# Side-chain replacements in a minibinder against HicB

A phenylalanine on a strand of HicB, an antitoxin from Bifidobacterium, marks a site that extends across a neighbouring helix and is bordered by charged residues. The starting design, a 63-residue minibinder, lays its first helix along this surface.

Target sequence: MADESDRYVYRIHWSNDDDGFVATVAELPGLRFIARSSVDALSGLRVLAAERVAAMRSKGQDVPEPFEDRHYSGHIMVRVPPEVHRRLTIEAAEQGVSLNRLVQSRLS

Starting binder sequence: SPEDLEMIRFFKENFGALEELLDTPEGRAALAKLGIEPDGSPTPKAFQENLPKLEALAEELKA

Modelled complex:
Amino acid sequence: MADESDRYVYRIHWSNDDDGFVATVAELPGLRFIARSSVDALSGLRVLAAERVAAMRSKGQDVPEPFEDRHYSGHIMVRVPPEVHRRLTIEAAEQGVSLNRLVQSRLS
Amino acid sequence: SPEDLEMIRFFKENFGALEELLDTPEGRAALAKLGIEPDGSPTPKAFQENLPKLEALAEELKA
Repeated sequence: MADESDRYVYRIHWSNDDDGFVATVAELPGLRFIARSSVDALSGLRVLAAERVAAMRSKGQDVPEPFEDRHYSGHIMVRVPPEVHRRLTIEAAEQGVSLNRLVQSRLS
Repeated sequence: SPEDLEMIRFFKENFGALEELLDTPEGRAALAKLGIEPDGSPTPKAFQENLPKLEALAEELKA
């Protein structure tokens, strides 16, 4: 019974607005469980995630692959506003590096 | 906490029925009146305040 949701990315944080701990899961955006303790928030969210995955399967929907299992080539493509493209191009020239190298250095 | 465990049990036992309601605007509106948002569980306070209605709804959906 190893379910994909067992290996999803879970996060827990305190929320003043909800007066409780909020658990979230990256692979199922929008899904939340709120509890008085962090342990219970996680436990509740794991139940919801498993049930959501089961429901997705019953509807013939694709179940998200855990982020840890995916392939990452390191190649990404982004579209930026023309003024951002210009600024980064000038800055790269001023620093004597390629645009790609400048962008890589700015991504922490 | 006992309140947290009660809420976890409620969703574990009733999620399938609740999921059907979340698939429609009418169902989402009905659940919102009871403190259940489309994005998951209610707050613990809202759950406790609406528990009798939530249990009645769950029983009706299982029929």

All structures and changes in binding described here are computed, and none has been checked by measurement. Each mutant carries one replacement in the binder and is compared with the template, the best design up to that point.

## Helix 3 and the contacts around target Arg36

The first mutant changes alanine 58 to valine, at a helix 3 position with no steady target contact. Computed binding goes up, and this mutant becomes the template. Val58 makes no steady contact either, but binder Glu3 gains a salt bridge with target Arg36, while binder Glu19 leaves target Ala55 and binder Asp23 loses its salt bridge with target Lys59. The effect is presumably indirect, perhaps through the packing of the binder's helices.

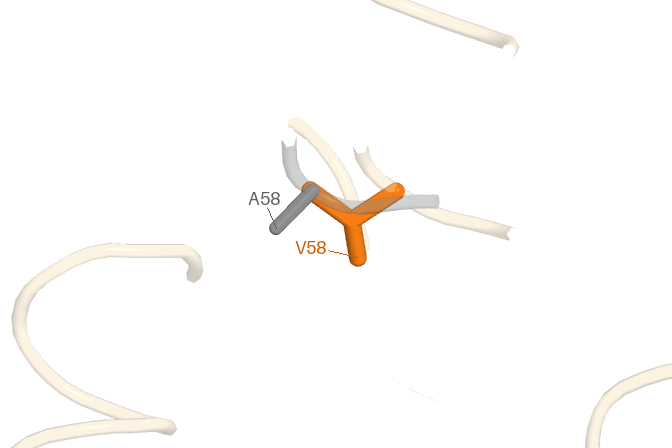
Alanine 58 to valine, with no target residue near enough to draw; close-ups show the old side chain in gray, the new one in orange and target residues in blue. Each close-up shows one of several predicted models, with close polar atoms joined by dashes; the description keeps to bonds found in a majority of the models.

Aspartate 4 to leucine alters a helix 1 residue that lies against target Ala35, Arg36 and Asp40 and hydrogen-bonds to the backbone of Arg36 and Ser37. Predicted binding is greatly reduced, and the mutant cannot be placed reliably on the target. Leucine removes a like charge beside target Asp40, but its inability to accept hydrogen bonds probably matters more.

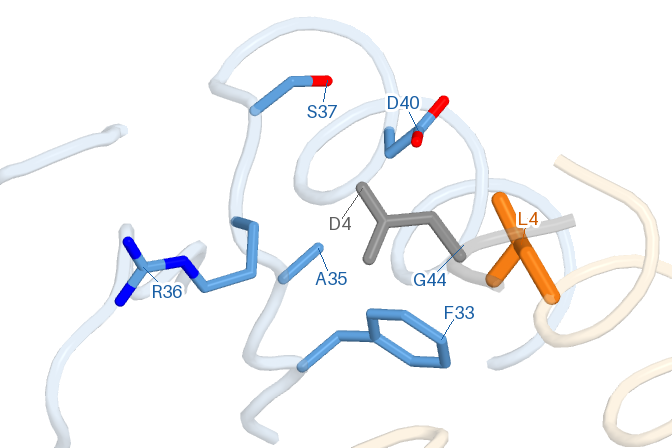
Aspartate 4 to leucine, with target Phe33, Ala35, Arg36, Ser37, Asp40 and Gly44.

In helix 3, proline 44 to alanine replaces a ring that rests on target Ile34, Ala35 and Arg36. The modelled interface deteriorates sharply, leaving the binder's position uncertain. Alanine offers less surface and a freer backbone, and either could be responsible.

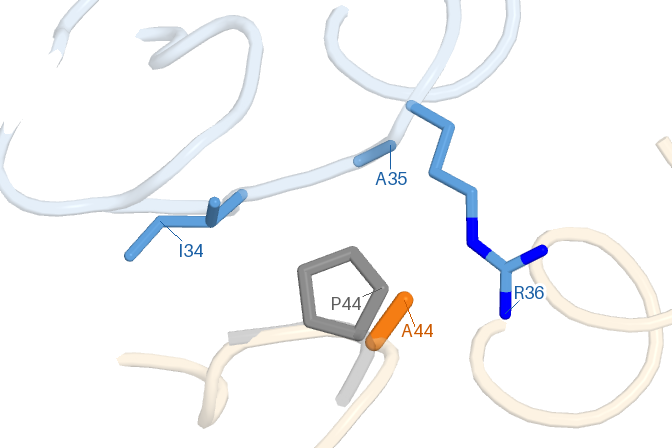
Proline 44 to alanine, with target Ile34, Ala35 and Arg36.

Aspartate 4 to asparagine substitutes an amide for the carboxylate bonded to the backbone of target Arg36 and Ser37. This mutant is predicted to bind much worse and has no dependable bound structure. Since asparagine is similar in size and still polar, the result suggests that this backbone needs a charged acceptor, despite the nearby target Asp40.

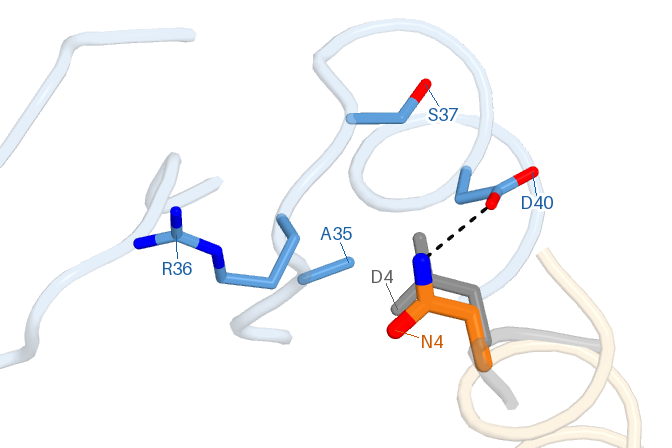
Aspartate 4 to asparagine, with target Ala35, Arg36, Ser37 and Asp40.

## The charged borders

Aspartate 39 to glutamate lengthens a loop residue that forms a backbone-to-backbone hydrogen bond with target Arg32 and a salt bridge with target Arg52. Predicted binding is essentially unchanged, and the template is retained. Glu39 keeps both interactions and also touches target Gly30, so the loop appears to have room for the extra length.

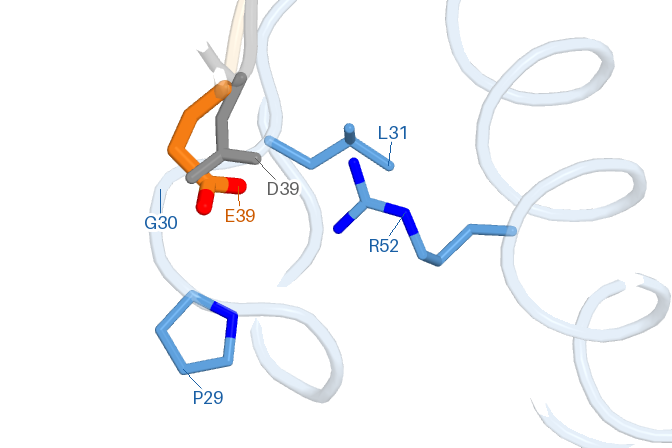
Aspartate 39 to glutamate, with target Pro29, Gly30, Leu31 and Arg52.

Glutamate 3 to arginine reverses the charge of the helix 1 residue paired with target Arg36. Computed binding goes down. Arg3 finds no lasting contact, and the likely cause is that an attraction has given way to a repulsion between positive charges.

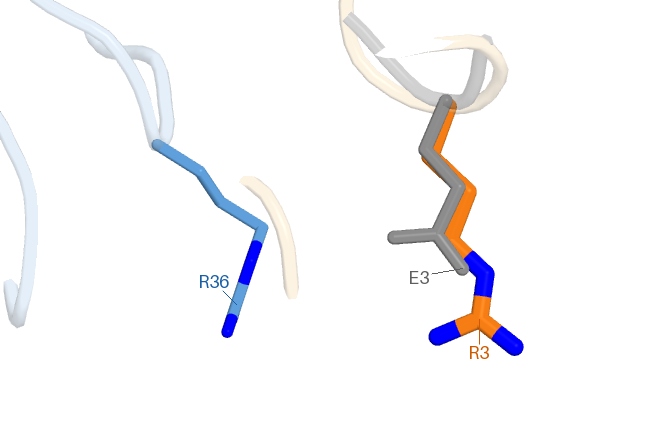
Glutamate 3 to arginine, with target Arg36.

Further along helix 1, phenylalanine 15 to histidine changes a ring that lies on target Leu48, Glu51 and Arg52. The mutant is predicted to bind about as well as the template and is not carried forward. His15 touches only Glu51, while binder Asp23 recovers its salt bridge with target Lys59. That gain may offset the lost packing, or these charged surroundings may simply suit a more polar ring.

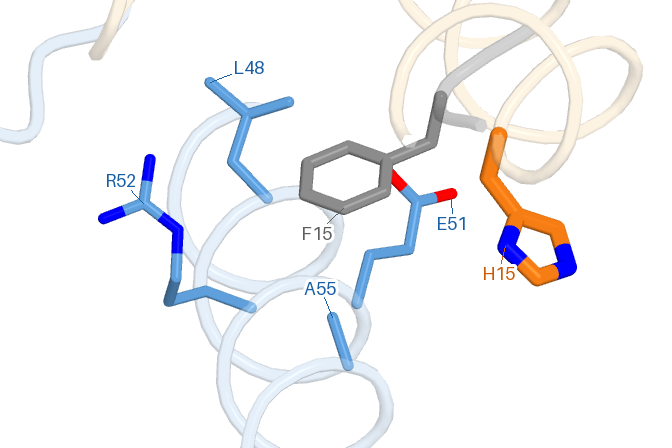
Phenylalanine 15 to histidine, with target Leu48, Glu51, Arg52 and Ala55.

## The central face and adjoining loop

Lysine 12 to methionine removes the charge from a helix 1 side chain that leans on target Val47. Computed binding goes down steeply, and no trustworthy placement emerges. The contacts do not explain this, as methionine should also suit a valine; the charge may help through longer-range attraction or by stabilizing the binder.

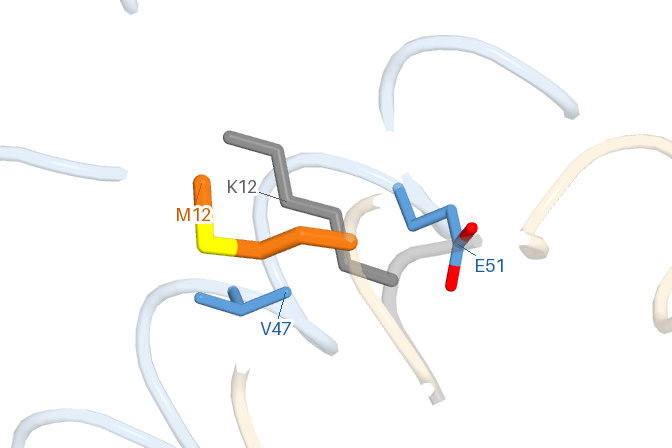
Lysine 12 to methionine, with target Val47 and Glu51.

Isoleucine 8 to histidine affects the middle of the helix 1 face, where the side chain sits among target Phe33, Asp40, Ser43, Gly44 and Val47. The modelled interface deteriorates severely, and the bound arrangement is in doubt. Glycine leaves a shallow hollow on the target helix, which a branched hydrocarbon probably fills better than a flat, polar ring.

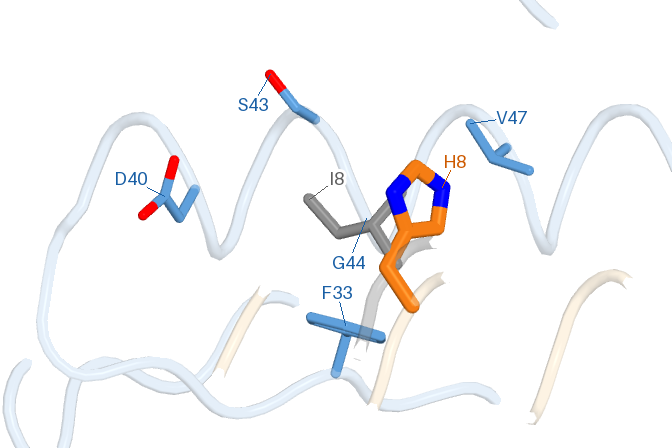
Isoleucine 8 to histidine, with target Phe33, Asp40, Ser43, Gly44 and Val47.

Aspartate 39 to histidine takes the acid from the loop residue that meets target Arg32 and Arg52. Computed binding stays about level, so the template stands. His39 keeps the backbone hydrogen bond to Arg32 and touches target Gly30, but has no salt bridge with Arg52. Taken with the glutamate mutant, this suggests that the side chain here contributes little.

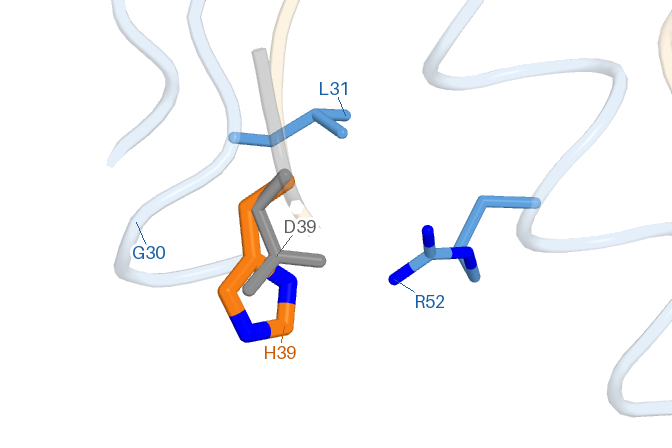
Aspartate 39 to histidine, with target Gly30, Leu31 and Arg52.

Proline 44 to glycine removes the side chain covering target Ile34, Ala35 and Arg36. Predicted binding is strongly reduced, with no reliable model of the complex. As with alanine, the likely explanation is a loss of ring packing, backbone rigidity or both.

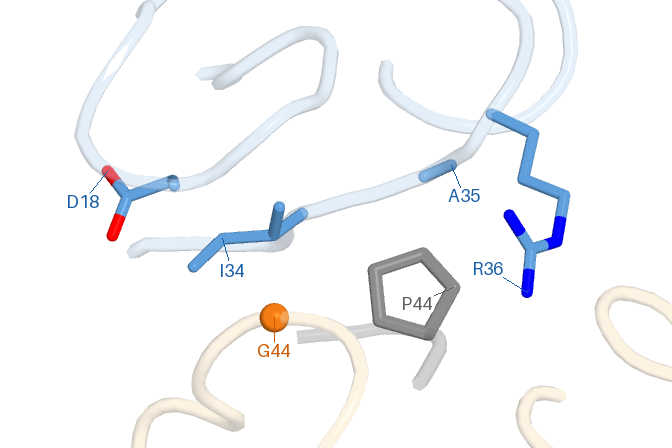
Proline 44 to glycine, laid onto the template's pose, with target Asp18, Ile34, Ala35 and Arg36.

## Around target Phe33 and Leu48

Methionine 7 to tyrosine places an aromatic ring where a flexible helix 1 side chain meets target Phe33. The mutant is predicted to bind far worse, and its position on the target is unresolved. A bulky, rigid ring may be unable to fit against Phe33 as methionine does.

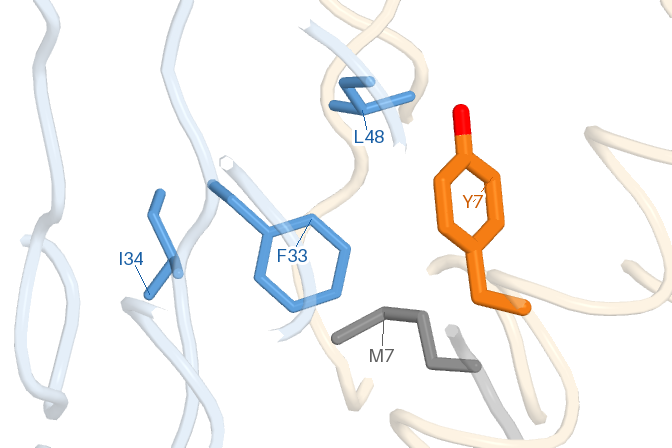
Methionine 7 to tyrosine, with target Phe33, Ile34 and Leu48.

One helical turn later, phenylalanine 11 to glutamine replaces the ring in contact with target Leu48. Computed binding goes down by a wide margin, and the model gives no convincing complex. A polar amide is probably a poor cover for leucine, and the ring may also support the binder's own core.

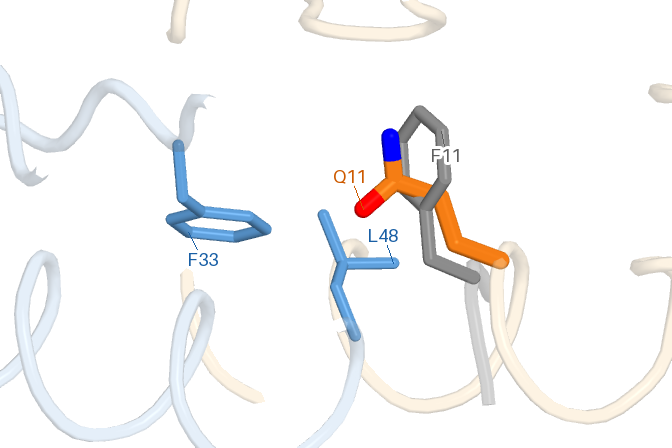
Phenylalanine 11 to glutamine, with target Phe33 and Leu48.

Methionine 7 to leucine puts a branched hydrophobic residue at the contact with target Phe33. Predicted binding is greatly reduced. Leu7 still touches Phe33, so the contacts alone do not account for the drop. Together with the tyrosine mutant, it points to a need for methionine's slender, flexible shape beyond hydrophobicity alone.

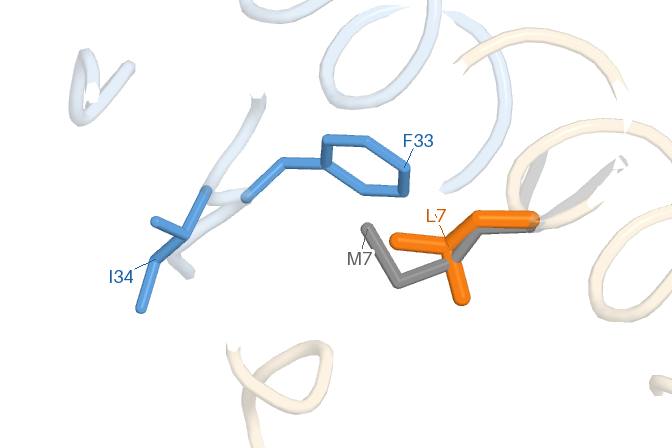
Methionine 7 to leucine, with target Phe33 and Ile34.

## The N-terminus and the loop before helix 3

Serine 1 to histidine enlarges the terminal residue, whose backbone hydrogen-bonds to target Asp40. Predicted binding is improved, and the mutant becomes the template. His1 preserves that bond and also lies against target Arg36, which plausibly adds contact surface without disturbing the existing fit.

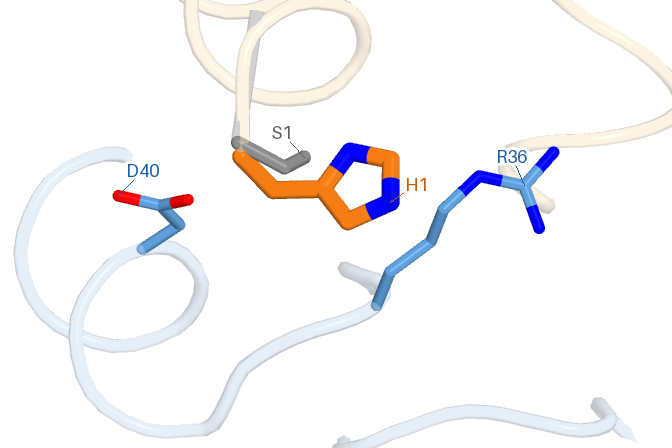
Serine 1 to histidine, with target Arg36 and Asp40.

Proline 42 to isoleucine changes a loop residue that only grazes target Ile34. Computed binding goes up, and the replacement is kept. Ile42 is just as peripheral, but its neighbours change partners. Binder Asp39 and Ser41 lose their backbone hydrogen bonds with target Arg32, and Asp39 leaves target Gly30. Instead, Asp39 forms a salt bridge with Arg32, and Ser41 settles against Arg32 and Ile34. Removing the proline may let the loop adopt a better-fitting shape.

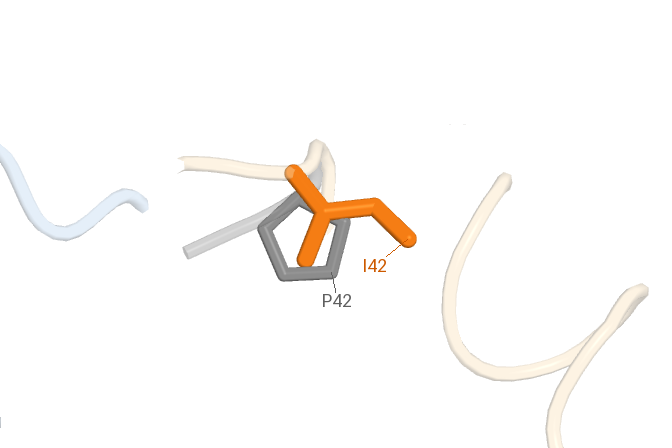
Proline 42 to isoleucine, with no target residue near enough to draw.

## The resulting interface

The best design combines alanine 58 to valine, serine 1 to histidine and proline 42 to isoleucine. It is predicted to bind far better than the starting design, and its interface is modelled with confidence.

Final binder sequence: HPEDLEMIRFFKENFGALEELLDTPEGRAALAKLGIEPDGSITPKAFQENLPKLEALVEELKA

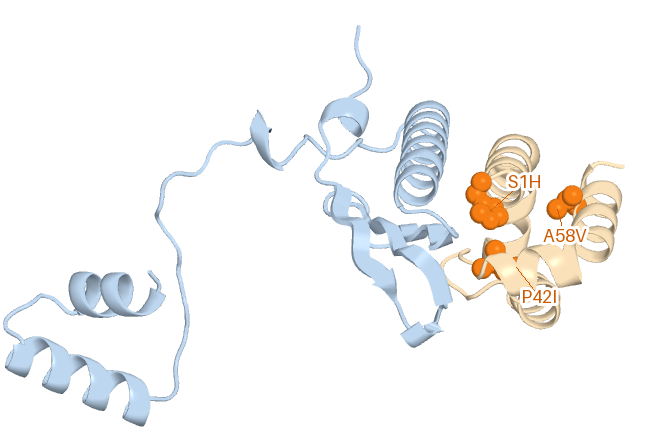
The final complex, with the target in pale blue, the binder in pale orange and the side chains that differ from the start as orange spheres.

The predictions favor a hydrophobic face on binder helix 1: flexible Met7 on target Phe33, branched Ile8 over target Gly44 and Val47, and aromatic Phe11 on target Leu48, with Lys12 beside target Val47. Around target Arg36, they favor the binder's Asp4 carboxylate against the backbone, an acid at position 3, histidine at position 1 and the ring of Pro44. Binder positions 15 and 39 tolerate the alternatives tried, while Val58 and Ile42 seem to help indirectly.

The predictions argue against polar replacements at binder positions 8 and 11, leucine or tyrosine at 7, neutral residues at 4, methionine at 12, a positive charge at 3, and smaller, more flexible residues at 44.